Mutating a nanobody against a Mytilus SGNH hydrolase-type esterase domain

A protein surface that mixes oily side chains with charged ones poses two problems at once: a binder must shield the oily groups from water without stranding the polar groups beside them. Here that surface belongs to an SGNH hydrolase-type esterase domain-containing protein from Mytilus, and the binder is a 118-residue nanobody. All structures and binding outcomes below are computed, not measured.

Target sequence: MEKSLYGKNLHVTLLGHSLIRRLNRFMNSCDGFDNLRLLKSNFLINCRAQGGLTVARLAQQKQLCTFRYHPHIIVLQIGGNDAASRRTNASQIAQDIFAFPMYILYDLSVNHVIIEQLLYRSESVTYGGYNDKVIQIKTPLPEKIKEHDENAISFLAQP

Starting nanobody: QVQLVEYGGGSVQAGGYLRLSCVASGSTSSIFYEGWYRQAPGKERELVASILFGVLPDYADSVKGRFTISRDNAKNTVYLQMNSLKPEDTAVYYCAAVSLDDDDYFYWGQGTQVTVSS

Here is the predicted structure of the unmutated complex.
């Protein structure tokens, strides 16, 4: 703990819902993946996950953003549960996904936020327009992020 | 199911360079970790470089400053640029990925030989 006083290693918090919870279980159960095989002299990985997490819950529950050791980097996995609600629309969700990292960066003084891409879901576990909504949420995010300081925020896009 | 294929191995003189490629195909949307490992004759497989979420690289001390890992998201390809190669870098290099689909599978490529002669 003393060596993590921001000397050489970077503290990374993975914050989100089901994907981050599954990742945490993998880290705890697979030999050699307790720090995702990153060298602890370079990075220390911590997971913080809550099932059903939405942007609204994240904004209301300040305890989720209260850290014993302040993270340099937050990987944010959010938006899928927002999209699962029929009461929210894609434009508002995209705005919220972009706006919350601004709070993290400037109010919490975190150095970098990585926004994890939203994943598609099977029609057997969601409603028939869900994936179209995901596309509508994802589409404007790269442009919004590019208009901001690229050294402070990035979007993890996978094909 | 994820398939990984390595390219770019070969023989070079000490001080030379090589670039390895690892092309991922299949259900790649849940891949969050990619890495390069190597296994020299008579030694155990060891981590060389990894990249988390496509943006957070990490390196073994023995290659830091000489090797660079990077990802091209459009091509689902992870690269290992190997500069200032030494005979002790001689090994079979393996690409690895971890996917969080239903089973949390760890995937390996078939390996590619890198030989560095003095």
């Amino acid at each position: 703990m003393e060596k993590s006083l921001y000397g050489k290693n970077l503290h990374v918090t993975l914050l989100g819902h089901s994907l981050i919870r599954r990742l945490n279980r993998f880290m705890n159960s697979c030999d050699g993946f307790d720090n995702l095989r990153l060298l602890k002299s370079n990075f220390l990985i911590n997971c913080r996950a809550q099932g059903g997490l939405t942007v609204a819950r994240l904004a209301q529950q300040k305890q989720l953003c209260t850290f014993r050791y302040h993270p340099h980097i937050i990987v944010l996995q959010i938006g899928g549960n927002d999209a699962a609600s029929r009461r929210t629309n894609a434009s508002q969700i995209a705005q919220d996904i972009f706006a919350f990292p601004m709070y993290i960066l400037y109010d919490l003084s975190v150095n970098h936020v990585i926004i994890e891409q939203l994943l598609y879901r099977s029609e057997s576990v969601t409603y028939g327009g869900y994936n179209d909504k995901v596309i509508q949420i994802k589409t404007p995010l790269p442009e919004k992020i590019k208009e901001h300081d690229e050294n402070a925020i990035s979007f993890l896009a996978q094909p | 199911q994820v398939q990984l294929v390595e390219y770019g191995g070969g023989s070079v003189q000490a001080g030379g360079y090589l670039r390895l490629s690892c092309v991922a195909s299949g259900s790649t949307s849940s891949i969050f970790y990619e890495g390069w490992y190597r296994q020299a004759p008579g030694k155990e497989r060891e981590l060389v470089a990894s990249i988390l979420f496509g943006v957070l690289p990490d390196y073994a001390d023995s290659v830091k400053g000489r090797f660079t890992i990077s990802r091209d998201n459009a091509k689902n390809t992870v690269y290992l640029q190997m500069n200032s190669l030494k005979p002790e870098d001689t090994a079979v290099y393996y690409c690895a990925a971890v996917s969080l689909d239903d089973d949390d599978y760890f995937y390996w490529g078939q390996g590619t030989q890198v030989t560095v002669s003095s």

Numbering is sequential along each chain and follows no antibody scheme. Every mutation is made in the working design, the best nanobody so far. The starting nanobody cannot be placed reliably on the target, so what its residues touch is unknown.

Mutant 1. p.Tyr33Arg + p.Val55Ile replaces a CDR1 aromatic ring with a positive charge and enlarges a branched CDR2 side chain. Built from the working design, this mutant is predicted to be the weaker binder. Its placement is also uncertain, so contacts cannot explain the loss. Neither mutation is kept.

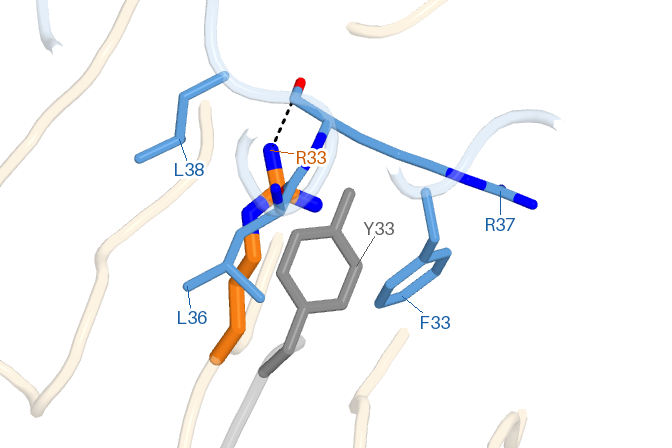
p.Tyr33Arg near target Phe33, Leu36, Arg37 and Leu38, with the old side chain gray, the new one orange and target residues blue. These views use one predicted model apiece and draw its polar contacts as dashes; the discussion ignores those that don't recur across predictions.

Mutant 2. p.Gly54Lys + p.Ser99Asn puts a long cation at a flexible CDR2 position and exchanges a CDR3 hydroxyl for an amide. In the modelled complex, it binds less favorably than the working design and is dropped. Losing glycine may restrict the loop, but there is no dependable structure to check this against.

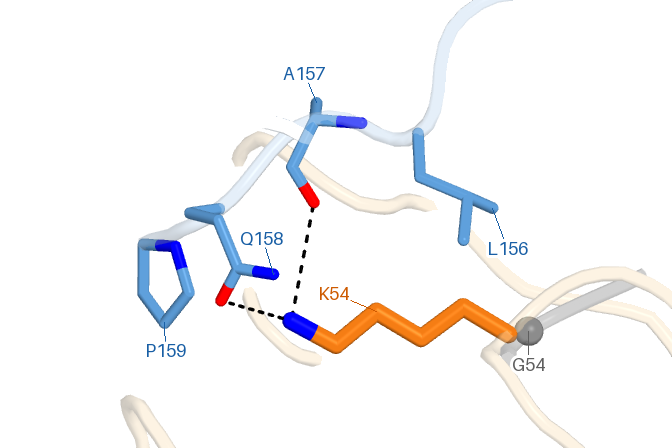
p.Gly54Lys with target Leu156, Ala157, Gln158 and Pro159.

Mutant 3. p.Leu100Thr + p.Phe106Val shrinks two hydrophobic CDR3 residues whose partners are unknown. The pair compromises predicted affinity and is discarded. The binding geometry stays unresolved, although having less nonpolar surface to bury is a plausible cost.

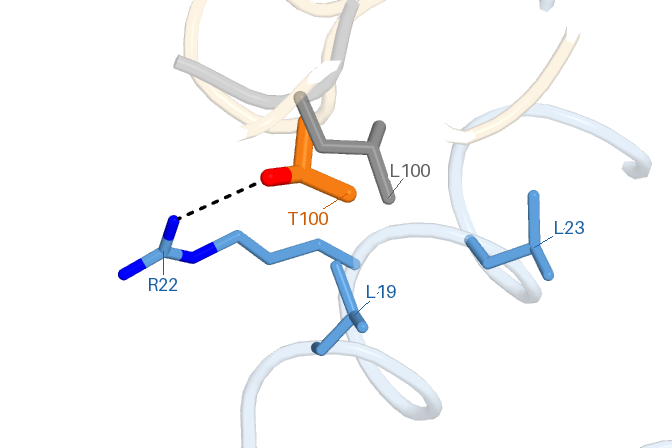
p.Leu100Thr with target Leu19, Arg22 and Leu23.

Mutant 4. p.Asp58Ile + p.Asp101Arg + p.Asp103Trp replaces one carboxylate in CDR2 and two in CDR3 with bulkier groups, making the binder more positive. The computed consequence is that binding worsens. No trustworthy contacts emerge to separate the effects of charge and size, and all three aspartates stay.

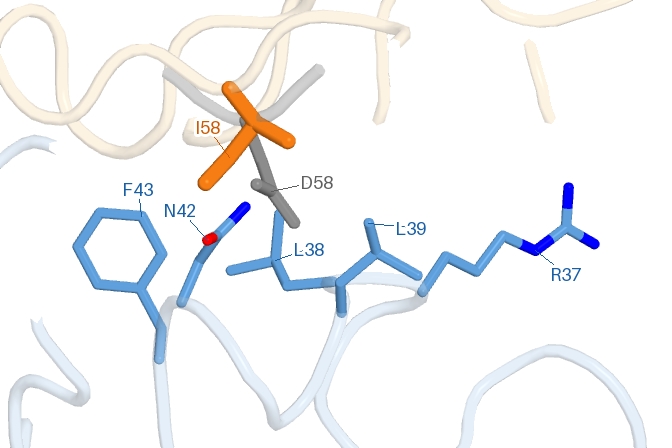
p.Asp58Ile with target Arg37, Leu38, Leu39, Asn42 and Phe43.

Mutant 5. p.Ser50Val + p.Phe53Gln makes one CDR2 position oilier and another more polar. As modelled, it appears to leave binding about the same. This mutant does take up a well-defined position, with Val50 against target Leu38 and Gln53 against target Val75 and Ile114. CDR2 can apparently reach hydrophobic surface, but these contacts bring no clear gain, and the working design is unchanged.

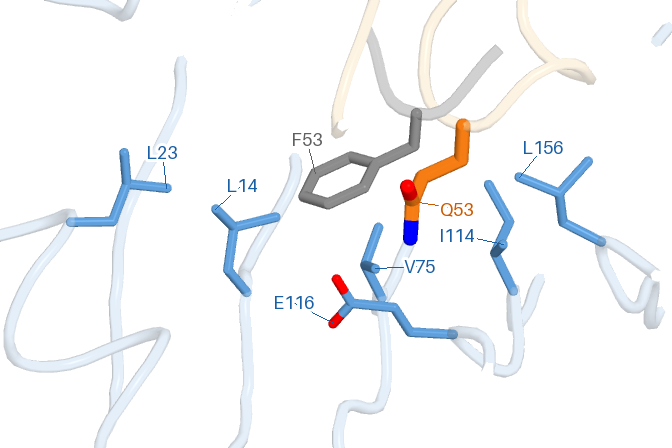
p.Phe53Gln with target Leu14, Leu23, Val75, Ile114, Glu116 and Leu156.

Mutant 6. p.Tyr33Phe + p.Asp101Glu removes a CDR1 hydroxyl and lengthens a CDR3 acid. Predicted target binding is roughly preserved, perhaps because both the ring and the charge survive. The interface remains undefined, and the pair is not adopted.

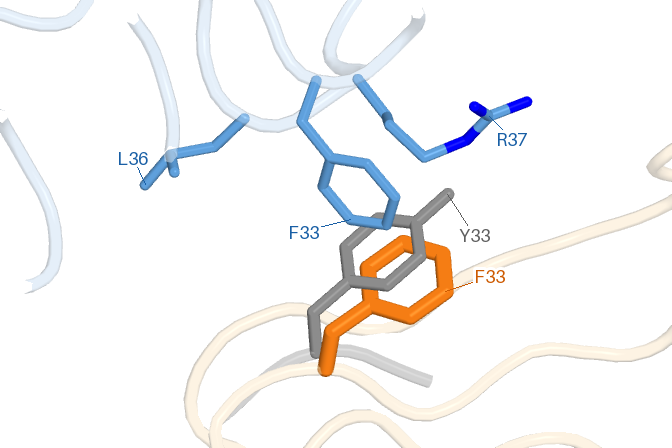
p.Tyr33Phe with target Phe33, Leu36 and Arg37.

Mutant 7. p.Ile31Val + p.Phe53Leu + p.Asp58His trims a hydrophobic residue in each of CDR1 and CDR2 and turns a CDR2 acid into an imidazole. Set against the working design, it is the weaker binder in the prediction and is dropped. With no reliable placement, the cause stays open.

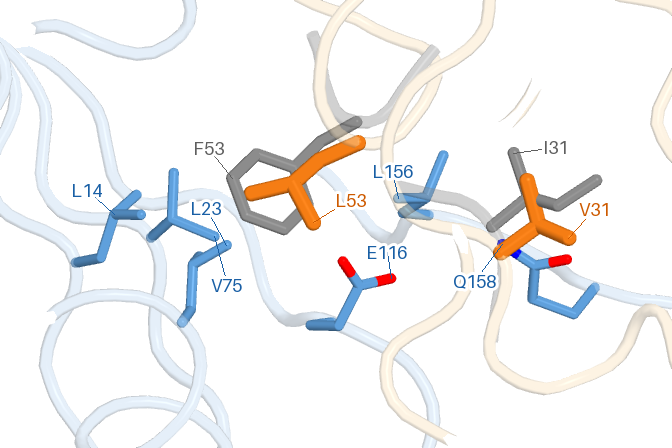
p.Phe53Leu + p.Ile31Val with target Leu14, Leu23, Val75, Glu116, Leu156 and Gln158.

Mutant 8. p.Phe32Leu + p.Asp103Glu swaps a CDR1 ring for a branched chain and extends a CDR3 carboxylate. In complex with the target, it is computed to bind about as favorably as the working design. Retaining hydrophobicity and charge may be why, though no contacts can be assigned. Neither mutation is carried forward.

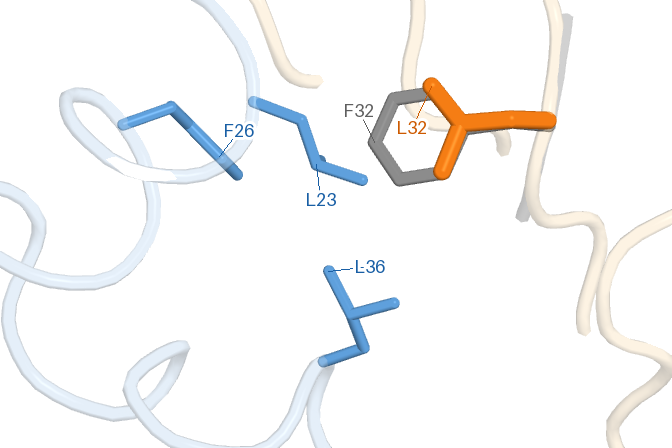
p.Phe32Leu with target Leu23, Phe26 and Leu36.

Mutant 9. p.Phe32Trp + p.Tyr33Lys + p.Leu56Met sets a larger ring beside a new positive charge in CDR1 and makes a CDR2 side chain more flexible. Together the mutations lower the expected affinity and are set aside. The modelled complex is too uncertain to say why.

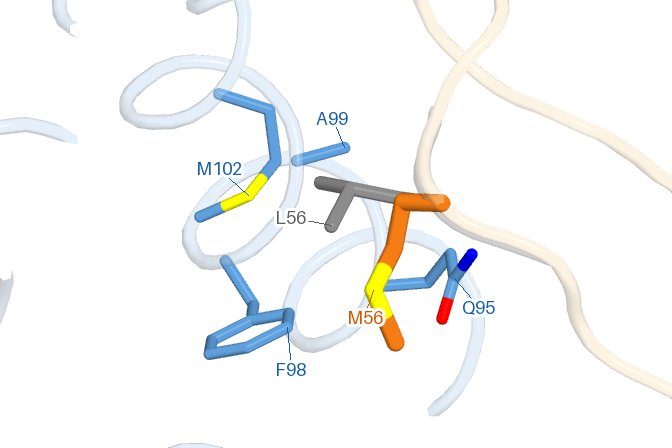
p.Leu56Met, with the old binder overlaid on the new pose, near target Gln95, Phe98, Ala99 and Met102.

Mutant 10. p.Thr28Ser + p.Ser29Asp removes a methyl group and adds a negative charge early in CDR1. The predicted result is that binding holds at about the same level. The nanobody still has no settled position from which to read a reason, and the starting sequence remains the working design.

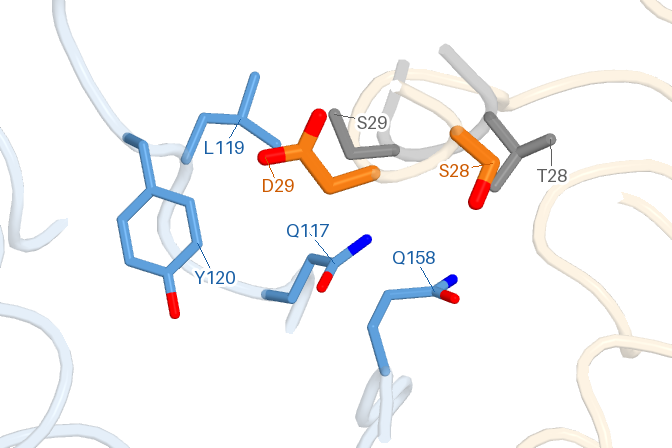
p.Ser29Asp + p.Thr28Ser with target Gln117, Leu119, Tyr120 and Gln158.

Mutant 11. p.Tyr33His + p.Val98Ala shrinks one side chain in CDR1 and one at the base of CDR3, neither with known partners. In the model, the pair appears to enhance binding greatly. The complex is now well defined: His33 lies against target Arg37, and Ala98 against target Phe33. Less bulk may let the nanobody seat more closely, and a mostly neutral histidine should suit an arginine neighbor better than the cations tried in mutants 1 and 9. Neither mutation is tested alone, so the credit belongs to the pair. This becomes the working design.

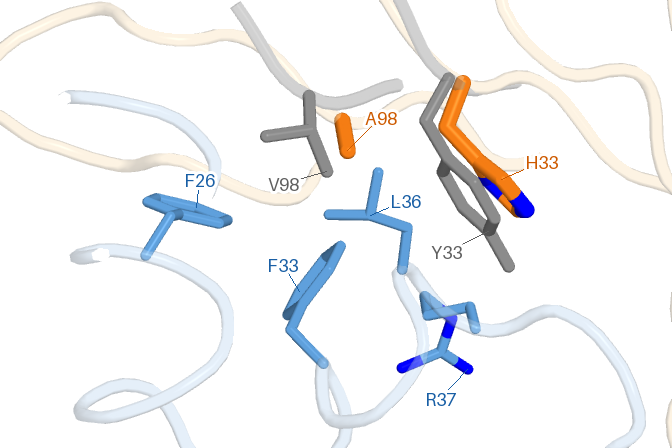
p.Tyr33His + p.Val98Ala with target Phe26, Phe33, Leu36 and Arg37.

Mutant 12. p.Phe32Tyr + p.Asp58Glu adds a hydroxyl in CDR1 and a methylene in CDR2. Binder Phe32 nestles among target Leu23, Phe26 and Phe33. Binder Asp58 rests against target Leu38, Leu39 and Phe43, and hydrogen-bonds to the target's Leu39 backbone and Asn42. Predicted binding is sharply diminished, and the nanobody loses its defined placement. The hydroxyl may be costly to bury among nonpolar groups, or the longer acid may overshoot its hydrogen-bond partners. Both mutations are rejected.

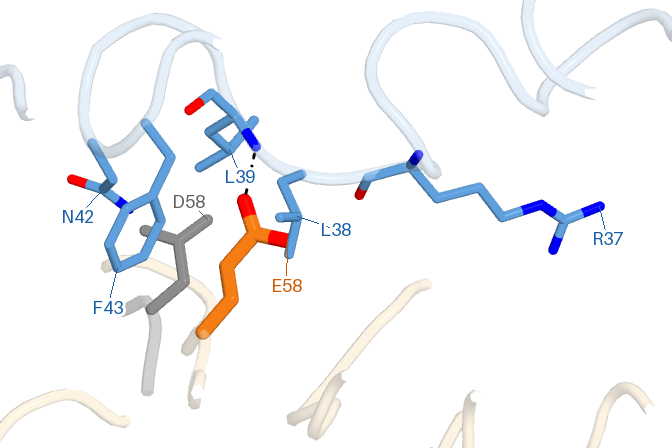
p.Asp58Glu with target Arg37, Leu38, Leu39, Asn42 and Phe43.

Mutant 13. p.Ser30Leu + p.Tyr59Phe + p.Ser99Asn alters CDR1, CDR2 and CDR3, respectively. Binder Ser30 has no lasting target contact, Tyr59 hydrogen-bonds through its backbone to target Asn42, and Ser99 grazes target Phe26. This mutant is predicted to be the stronger binder and replaces the working design. Its contacts at these positions are all faint: Leu30 with target Arg22 and Leu119, Phe59 with target Leu39 and Asn42, and Asn99 with target Phe26. They do not explain the gain. The same p.Ser99Asn appears in the weaker mutant 2, a reminder that a combination's result is no verdict on each member.

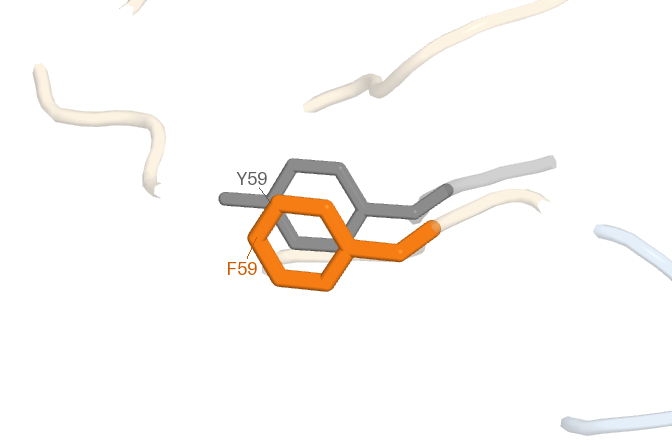
p.Tyr59Phe, with no target residue near enough to be drawn.

Mutant 14. p.Tyr105His + p.Phe106Tyr changes adjacent CDR3 rings. Binder Tyr105 leans on target Phe26, Cys30 and Phe33, and binder Phe106 on target Phe33 and Arg37. In complex with the target, the mutant is predicted to bind more favorably than the working design, and both mutations are kept. His105 only brushes target Phe26 and Cys30, while Tyr106 retains both partners. Elsewhere, binder His33 gains contact with target Phe33 and a hydrogen bond to the target's Leu36 backbone, and binder Ala98 reaches target Phe26. The benefit may therefore be indirect, with the altered rings letting nearby residues settle closer.

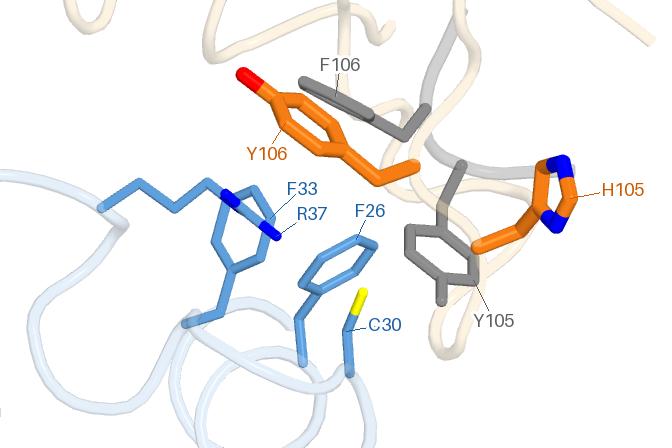
p.Phe106Tyr + p.Tyr105His with target Phe26, Cys30, Phe33 and Arg37.

Mutant 15. p.Phe53Leu + p.Gly54Arg acts on neighboring CDR2 residues. Binder Phe53 spans target Leu14, Leu23, Val75, Glu116 and Leu156, while Gly54 just reaches target Leu156. The pair reduces predicted affinity and is not kept. Leu53 holds only target Leu14 and Leu23, and Arg54 skims target Leu156 and Gln158. Binder Leu56 picks up target Val12, but the contacts that His33 and Ala98 gained in mutant 14 disappear. Leucine may underfill the ring's space, or losing glycine may shift the loop. Since mutant 5 tolerates glutamine at position 53 in a different background, the ring cannot be called indispensable.

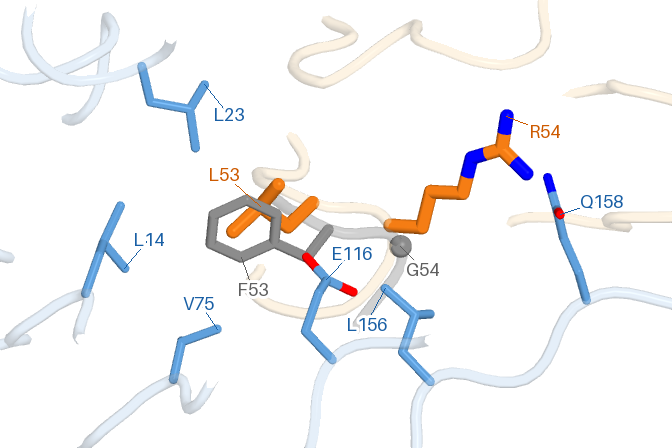
p.Phe53Leu + p.Gly54Arg with target Leu14, Leu23, Val75, Glu116, Leu156 and Gln158.

Mutant 16. p.Val55Leu + p.Asp104Ile adds hydrophobic bulk to CDR2 and CDR3. Binder Val55 sits against target Ile114 and Ser154, and binder Asp104 against target Ser29. Computed binding worsens greatly, and the working design stands. Leu55 meets target Ile114 and Leu156, Ile104 meets target Phe26, Cys30 and Phe33, and binder Asp58 adds packing against target Asn42. However, binder His33 loses target Phe33 and its hydrogen bond to the Leu36 backbone, and binder Phe53 loses target Glu116. The new oily contacts may come at the price of a poorer fit elsewhere.

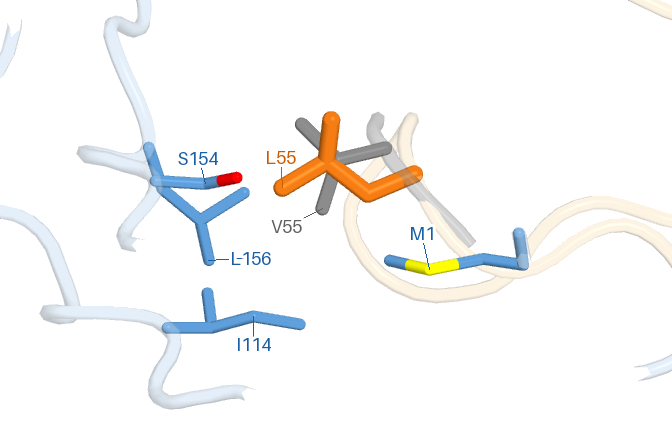
p.Val55Leu with target Met1, Ile114, Ser154 and Leu156.

The best design overall is mutant 14, which has a confidently modelled interface and is predicted to bind far better than the start. It carries p.Ser30Leu + p.Tyr33His + p.Tyr59Phe + p.Val98Ala + p.Ser99Asn + p.Tyr105His + p.Phe106Tyr.

Final nanobody: QVQLVEYGGGSVQAGGYLRLSCVASGSTSLIFHEGWYRQAPGKERELVASILFGVLPDFADSVKGRFTISRDNAKNTVYLQMNSLKPEDTAVYYCAAANLDDDDHYYWGQGTQVTVSS

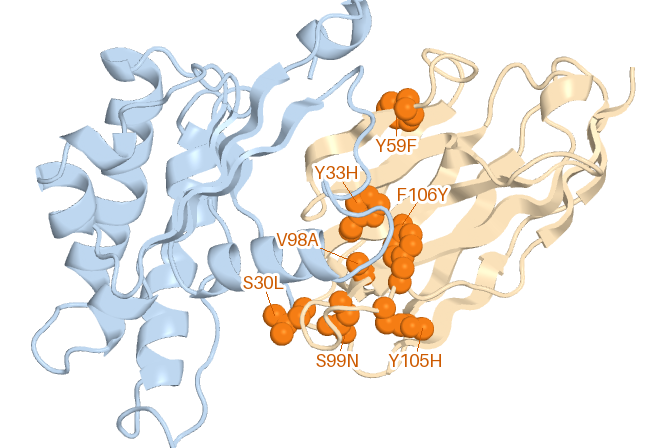
The whole final complex, with the target pale blue, the binder pale orange and side chains that differ from the start as orange spheres.

The predictions favor a binder that covers the target's Leu23, Phe26 and Phe33 with closely fitted nonpolar groups, including an unsubstituted phenyl ring at binder position 32. They favor a small residue at 98 together with histidine at 33, which lies against target Phe33 and Arg37 and bonds to the Leu36 backbone. Binder Phe53 and Val55 extend the packing onto the target's strands, Leu100 covers the helix around target Leu19, and an aromatic ring at 106 meets target Phe33 and Arg37.

Among polar groups, the favored design keeps a short acid at 58 for the target's Leu39 backbone and Asn42, an acid at 101 for a salt bridge with target Arg22, and aspartates at 103 and 104 beside target Ser29. Framework Tyr37 and Lys64 add hydrogen bonds to target Arg37 and Asn42, respectively.

With the caution that every mutation is tested in combination, the predictions disfavor a cation at 33 or 54, a larger or more polar ring at 32, leucine at 53, replacement of Asp58, and extra hydrophobic bulk at 55 and 104.